# A nanobody against a plasmid stabilization protein

The target, a plasmid stabilization system protein from Alphaproteobacteria or one domain of it, had this sequence: MKCFQVIVTPNAQENIEHAYAWLQEEDPHYAQRWLQEIRDKILELATLPKSHAIAPESTAFETDVRQLLVGRGTPWRVFFTIDDQKVYILHVRHGRQDYWRPE

The starting binder was a nanobody (VHH) of 119 residues: QVKLQESGGGLVQPGGSLRLSCASSVPISTIHIMGWYRQAPGKQRELVAGITNNGKTDYADSVKGRFTISRDDAKNTVFLQMNSLTTEDTAVYYCNALGWSGPRFYDYWGQGTQVTVSS

Structure prediction before any mutation:
């Protein structure tokens, strides 16, 4: 098992905080379960980052952007990349949003 | 904020042993991943060993079989047992904590403890 350093970028941090606040307004019980799942899955990337599929957005970024999914139905998508024993969490979007594009 | 304090560093002969300790200001059961990193002069900081809150461990290839990371939740402390030390293990050793406070990710570092392996 290899350990990776997990780095949550400022943008991804803001995405997570905003999503959690929004979900709390709609359904506080679901919001708490969602938060637990996203936290656990991001930390799993410290040991198994390459087990996740390359995201469709990789073509627009011209690099290997990967995703993991949180929730069921129309899940939340967590975008990340791997660089030299580091995992960068780049963006978090709801699945009904359009594809994430380079800024 | 998580504060980390390393101890147990010092001067040791090649082939000797040291045990590093990292005391946490918060219960380590609430910290998702703790680890030891080291940085030798002129080199990049590198992972030495990591331990998750469910007890999974990982080691750099250069220390496998010689170093053991462990945790004691009652003492809020993570340890690094270092055996069969060589001069290549000389570095400042840093404790690191990764985790979440609510929706906010954190990554805190200790101040480091010097380990010197010399005749």
């Amino acid at each position: 098992m290899k350990c990776f350093q997990v780095i949550v970028t400022p943008n991804a941090q803001e995405n997570i905080e905003h999503a959690y606040a929004w979900l709390q307004e709609e359904d506080p019980h679901y919001a708490q379960r969602w938060l637990q799942e996203i936290r656990d899955k991001i930390l799993e990337l410290a040991t198994l980052p390459k087990s996740h599929a390359i995201a469709p957005e990789s073509t627009a970024f011209e690099t290997d952007v990967r995703q993991l999914l949180v929730g069921r139905g129309t899940p939340w998508r967590v975008f990340f990349t791997i660089d030299d024993q580091k995992v960068y969490i780049l963006h978090v979007r709801h699945g009904r949003q359009d594809y994430w594009r380079p800024e | 904020q998580v504060k980390l304090q390393e101890s147990g560093g010092g001067l040791v002969q090649p082939g000797g042993s040291l045990r590093l300790s990292c005391a946490s200001s918060v219960p380590i059961s609430t910290i998702h991943i703790m680890g030891w990193y080291r940085q030798a002069p002129g080199k990049q900081r590198e992972l030495v060993a990591g331990i998750t809150n469910n007890g999974k461990t990982d080691y750099a290839d250069s220390v496998k079989g010689r170093f053991t990371i462990s945790r004691d939740d009652a003492k809020n402390t993570v340890f690094l047992q270092m055996n069969s030390l060589t001069t290549e293990d000389t570095a400042v050793y840093y404790c690191n904590a990764l985790g979440w406070s609510g929706p906010r990710f954190y990554d805190y570092w200790g101040q480091g403890t010097q380990v010197t392996v010399s005749s």

Residues are numbered sequentially along each chain, not by an antibody scheme. The site on the target included loop residues M1 to F4, strand residues Q5, V6 and V8, and helical surfaces bearing Q13, I16, E17, Y20, L35, R39, I42, L43, A46 and T47. At the start, the nanobody's CDR2 lay against the N-terminal loop, while CDR3 spanned the strand and helices.

Every structure here was predicted, and every verdict on binding was computed from those models rather than measured. Each round altered the working design, the best so far, and was compared with it.

## Round 1: H32→Q and P103→V

With H32→Q in CDR1 and P103→V in CDR3, the modelled interface improved. Glutamine rested against target L43, as histidine had. Valine kept proline's backbone hydrogen bond to target Q13 and its contacts with E17, Y20 and L35, and also reached I16. The added nonpolar contact may have helped, although neither substitution was tested alone. Both entered the working design.

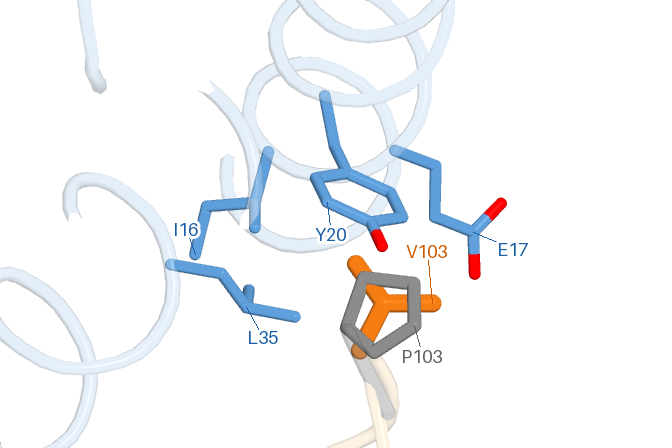
P103→V beside target I16, E17, Y20 and L35, with the old side chain gray, the new one orange and target residues blue. Here and below, any dashes link polar atoms that lie close in one sampled model; the discussion ignores those that don't recur across predictions.

## Round 2: D58→I and G102→Q

Pairing D58→I in CDR2 with G102→Q in CDR3 made predicted affinity fall sharply. Isoleucine reached target T47 but gave up aspartate's contact with K2 and its hydrogen bond to the C3 backbone. Position 102 kept its backbone hydrogen bond to target R39. Branching at 58 or a side chain in place of glycine could have fitted poorly, but the two effects could not be separated. Neither substitution was kept.

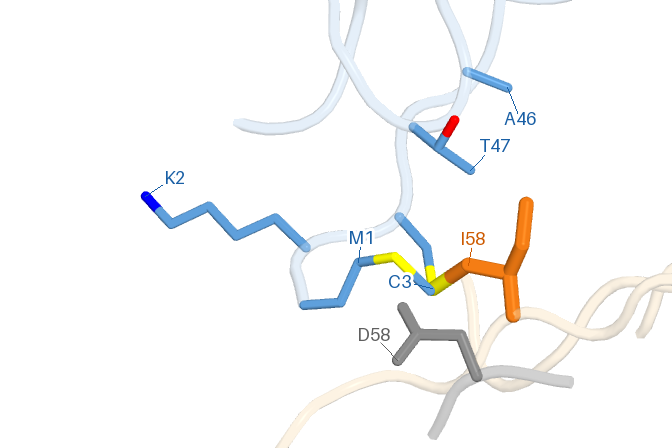
D58→I with target M1, K2, C3, A46 and T47.

## Round 3: W100→Q

After W100→Q in CDR3, the modelled interaction became much weaker. Tryptophan had lain against target I16, R39, I42 and L43 and hydrogen-bonded to the R39 backbone, whereas the variant could not be placed reliably. Glutamine can also donate a hydrogen bond, so the likely deficit was the broad ring covering this largely nonpolar patch. Tryptophan stayed.

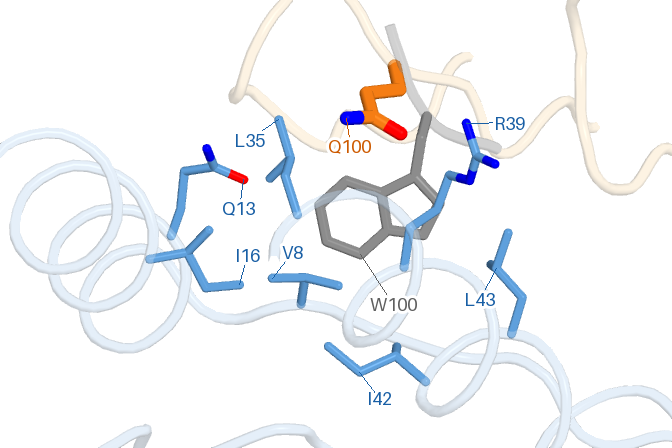
W100→Q among target V8, Q13, I16, L35, R39, I42 and L43.

## Round 4: D58→M

The substitution D58→M raised predicted affinity. Methionine lost the contact with target K2 and the hydrogen bond to C3, but still touched C3 and extended to A46 and T47. Elsewhere, binder L47 met target F4 and binder W100 met target V8. A flexible, nonpolar chain bridging loop and helix apparently outweighed the lost bond, and M58 was carried forward.

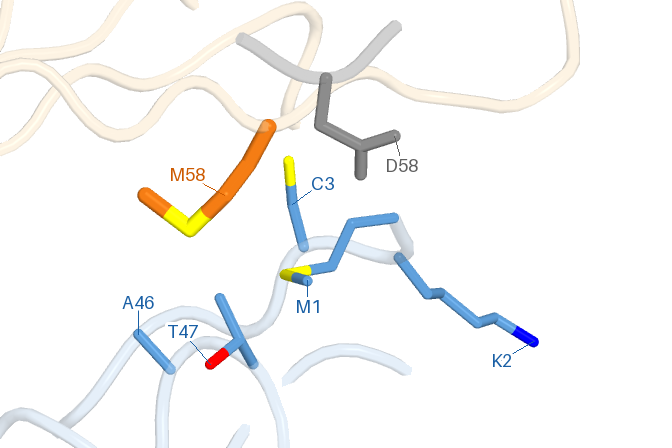
D58→M beside target M1, K2, C3, A46 and T47.

## Round 5: M58→F

When M58→F followed, the modelled interface deteriorated. Phenylalanine touched target C3 and T47 but not A46, and binder K56 lost contact with target M1. Hydrophobicity alone seemed insufficient, perhaps because a rigid ring could not follow the surface as methionine did. The working design kept M58.

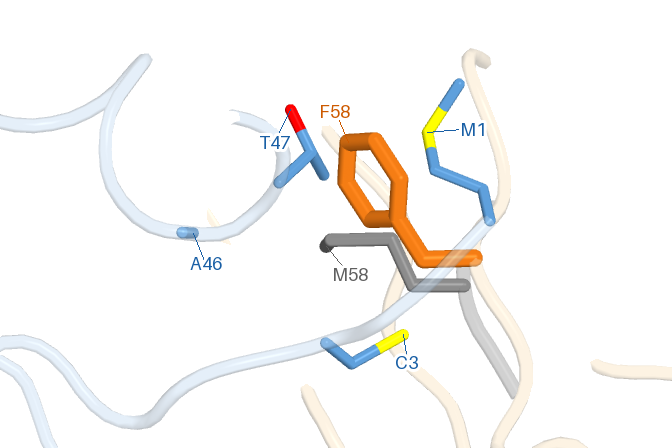
M58→F with target M1, C3, A46 and T47.

## Round 6: R104→Q and F105→M

The CDR3 pair R104→Q and F105→M greatly weakened the modelled interaction. Arginine's salt bridge to target E17 became a neutral side chain's hydrogen bond, with an added contact to Q13. Methionine retained target V8 but lost phenylalanine's contact with V6 and its backbone hydrogen bond to Q13. Losses of charge pairing and of packing could both have contributed, and the pair was discarded.

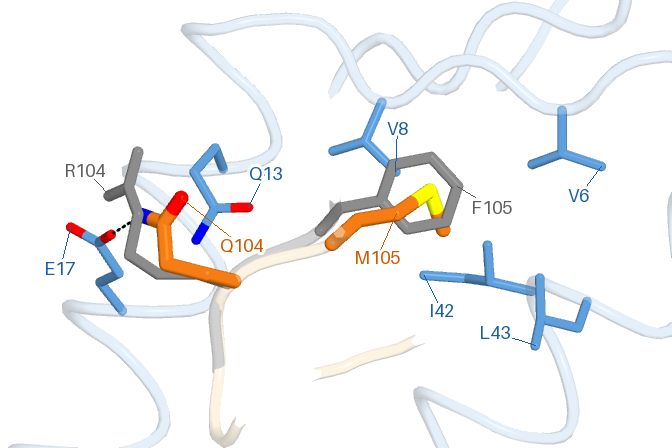
R104→Q and F105→M near target V6, V8, Q13, E17, I42 and L43.

## Round 7: L98→A

With L98→A in CDR3, predicted affinity rose. Leucine had only grazed target V6 and L43, and alanine made no lasting contact, so the contacts did not explain the gain. A smaller side chain may have let the loop settle more comfortably. A98 joined the working design.

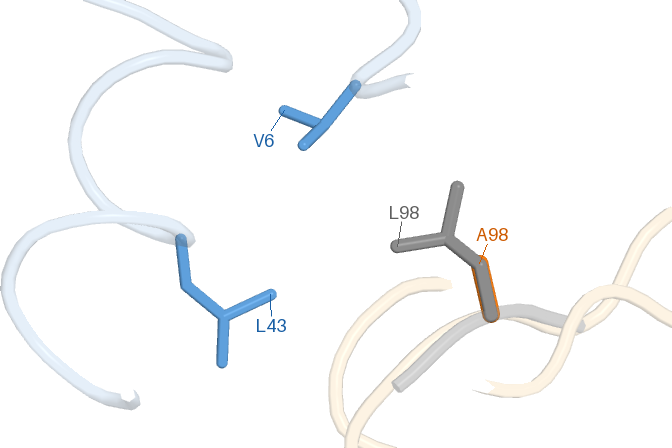
L98→A with target V6 and L43.

## Round 8: I33→Q and V103→L

Combining I33→Q in CDR1 with V103→L made the modelled interface deteriorate severely. Glutamine still touched target L43, though with a polar group near a nonpolar partner. Leucine kept most of valine's contacts but lost target I16. Binder Y37, L47 and K56 also parted from target Q5, F4 and M1, respectively, while binder F105 gained target L43 and binder D107 hydrogen-bonded to target Q5. This suggested a wider shift that could not be assigned to either substitution, and both were dropped.

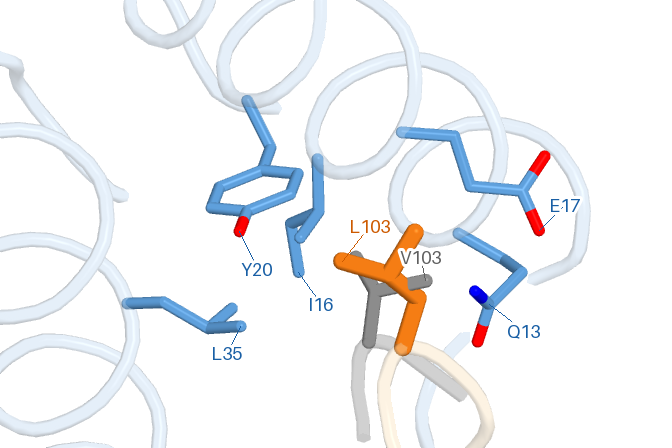
V103→L among target Q13, I16, E17, Y20 and L35.

## Round 9: Q32→N and F105→Y

Together, Q32→N and F105→Y left predicted affinity essentially unchanged. The shorter amide still reached target L43. Tyrosine reproduced phenylalanine's contacts with target V6 and V8 and its backbone hydrogen bond to Q13, suggesting that the hydroxyl was tolerated but added little. The working design retained Q32 and F105.

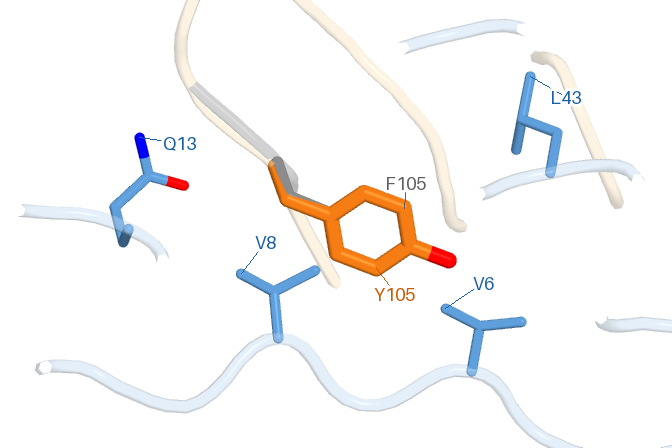
F105→Y beside target V6, V8, Q13 and L43.

## Round 10: M58→L and W100→V

Under M58→L and W100→V, predicted affinity fell steeply. Methionine had touched target M1, C3, A46 and T47, and tryptophan had covered V8, R39, I42 and L43, but the variant gave no dependable binding geometry. Round 3 made the missing tryptophan the likelier cause, leaving leucine's own effect unknown. Neither change was adopted.

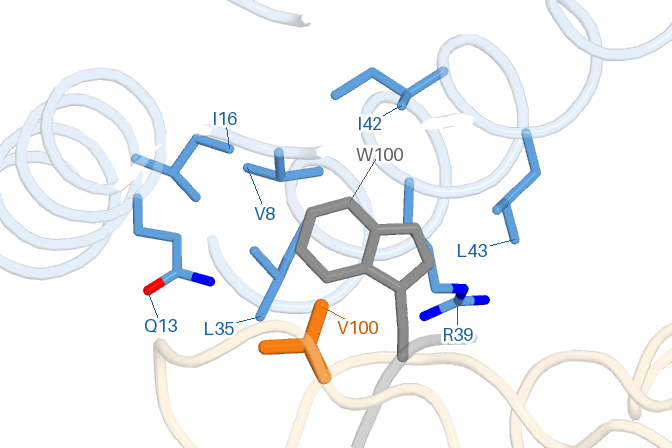
W100→V with target V8, Q13, I16, L35, R39, I42 and L43.

## Round 11: K56→R

The CDR2 substitution K56→R left the modelled interaction about as strong as before. Arginine preserved the positive charge and the contact with target M1 but lost T47, and binder M58 slipped from target A46. These losses apparently cost little. K56 remained.

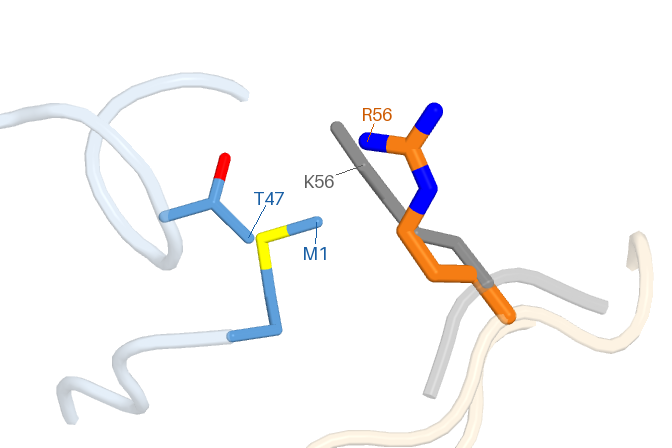
K56→R near target M1 and T47.

## Round 12: M58→V

With M58→V, the modelled interface deteriorated markedly. Valine touched target M1 and C3 but fell short of A46 and T47. Binder L47 also lost target F4, and the main-chain hydrogen bond between binder Y59 and target M1 disappeared. A short side chain branching close to the backbone probably both lacked reach and disturbed its neighbours. It was not kept.

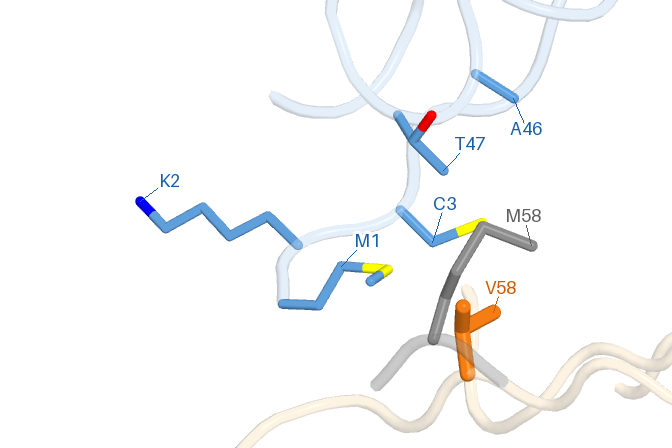
M58→V beside target M1, K2, C3, A46 and T47.

## Round 13: K56→Y and W100→Q

Introducing K56→Y with W100→Q made the modelled interaction far weaker. Lysine had contacted target M1 and T47, and tryptophan the patch around target I42, but the new complex was too uncertain for contacts to be read. Since W100→Q had done similar damage alone, the result said little about tyrosine. Both were set aside.

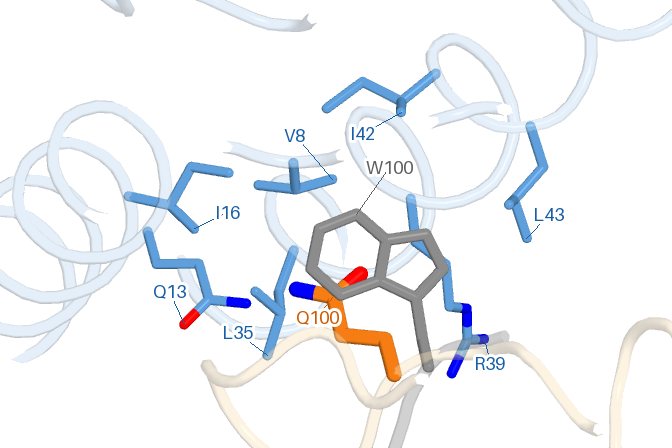
W100→Q with target V8, Q13, I16, L35, R39, I42 and L43.

## Round 14: M58→D

The reversion M58→D lowered predicted affinity. Aspartate recovered target K2 and the hydrogen bond to the C3 backbone but surrendered A46 and T47, while binder Y59 lost its bond to target M1. As in round 4, nonpolar reach appeared more valuable than aspartate's hydrogen bond, and methionine stayed.

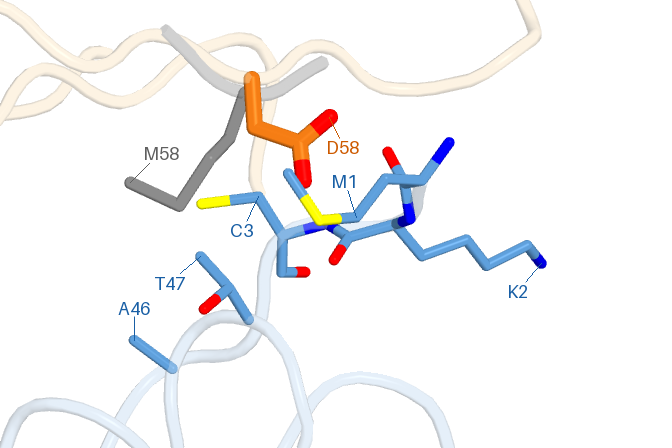
M58→D among target M1, K2, C3, A46 and T47.

## Round 15: G50→V

After G50→V in CDR2, the modelled interface deteriorated. Like glycine, valine only brushed target C3. Meanwhile binder I33 lost target L43, binder M58 lost target A46, and binder Y59 lost its bond to target M1. The branched side chain may have displaced neighbours without supplying useful contact of its own. Glycine was retained.

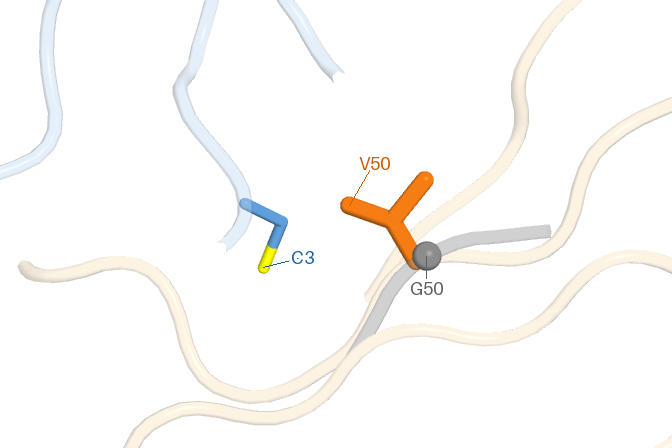
G50→V beside target C3.

## Round 16: R104→T

On its own, R104→T weakened the modelled interaction. The salt bridge to target E17 gave way to glancing contact with Q13 and E17, and binder V103 lost target I16. Threonine presumably lacked the length and charge to engage the glutamate, and R104 stayed.

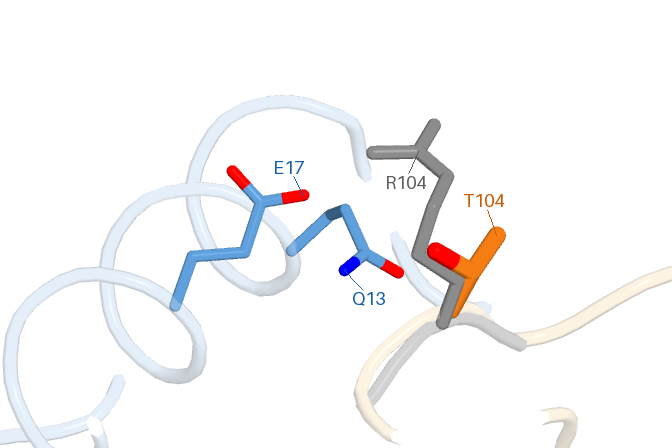
R104→T with target Q13 and E17.

## Round 17: G50→M

With G50→M, predicted affinity held roughly steady. Methionine settled against target C3 and F4, but binder M58 lost target A46 and binder Y59 lost its bond to target M1. Unlike valine, it seemed to repay the disturbance with packing of its own. The working design kept glycine.

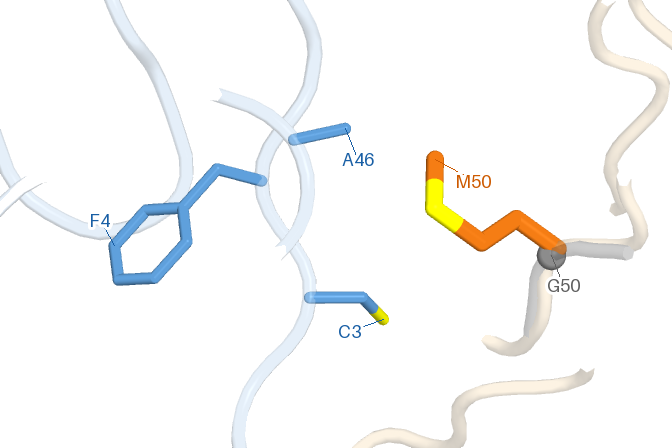
G50→M near target C3, F4 and A46.

## Round 18: M58→N and S101→G

The combination of M58→N and S101→G made predicted affinity fall. Asparagine retained only target C3, and binder Y59 lost its bond to target M1. Position 101 in CDR3 had no persistent target contact before or after. The lost contacts pointed to position 58, although glycine could also have loosened CDR3. Neither was carried forward.

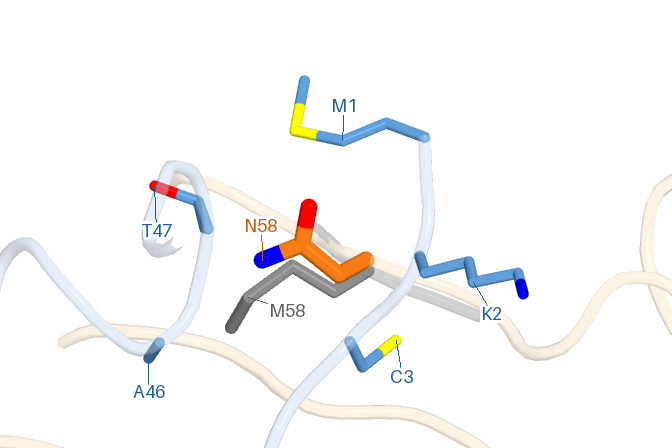
M58→N with target M1, K2, C3, A46 and T47.

## Round 19: F105→L

Following F105→L, the modelled interaction became much weaker. Leucine still touched target V6 and V8 and added L43, yet the backbone hydrogen bond to Q13 vanished, and binder W100 lost target V8. Methionine had also lacked that bond, whereas tyrosine had kept it, suggesting that an aromatic ring held the loop in position. F105 was retained.

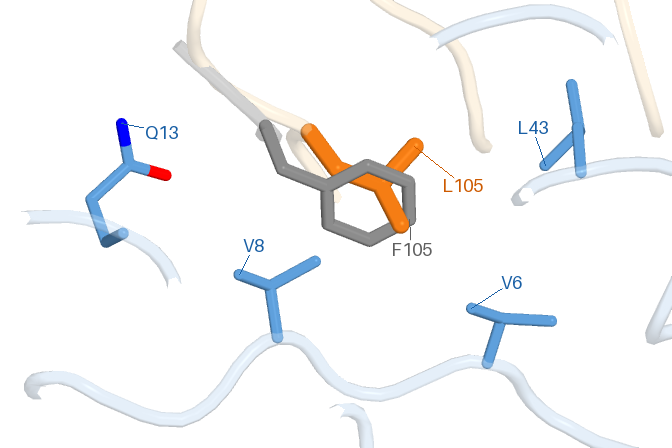
F105→L beside target V6, V8, Q13 and L43.

## The final design

The best design was the one reached in round 7, carrying H32→Q, D58→M, L98→A and P103→V: QVKLQESGGGLVQPGGSLRLSCASSVPISTIQIMGWYRQAPGKQRELVAGITNNGKTMYADSVKGRFTISRDDAKNTVFLQMNSLTTEDTAVYYCNAAGWSGVRFYDYWGQGTQVTVSS

Its modelled interface was greatly improved over the start and was predicted with confidence.

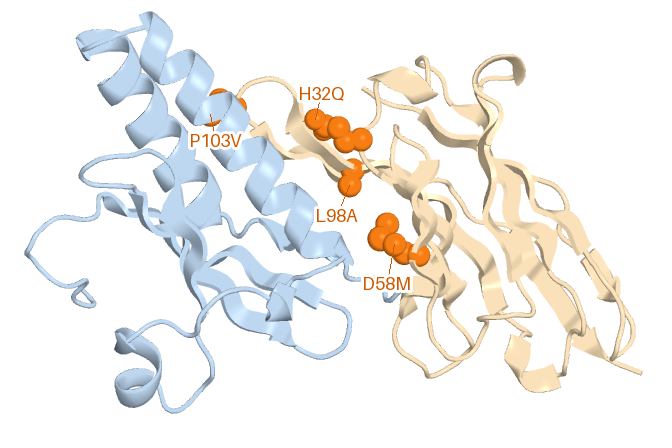
The final complex, with the target pale blue, the binder pale orange and side chains that differ from the start as orange spheres.

## What this target wants from a binder

The predictions favored two aromatic anchors in CDR3: tryptophan at 100 over target V8, R39, I42 and L43, and phenylalanine at 105 against target V6 and V8, with tyrosine apparently tolerated there. Between them, they favored arginine at 104 to pair with target E17. Valine at 103, reaching target I16, and glutamine at 32, beside target L43, were supported only as a pair.

In CDR2, the models preferred long, flexible, unbranched methionine at 58, spanning the target's N-terminal loop and nearby helix. They also preferred alanine to leucine at 98 in CDR3. Position 56 accepted lysine or arginine, and position 50 glycine or methionine.

The predictions argued most strongly against giving up the ring at 100 or 105 and against valine at 58. They also disfavored a short polar residue or phenylalanine at 58, valine at 50, and loss of the salt bridge at 104.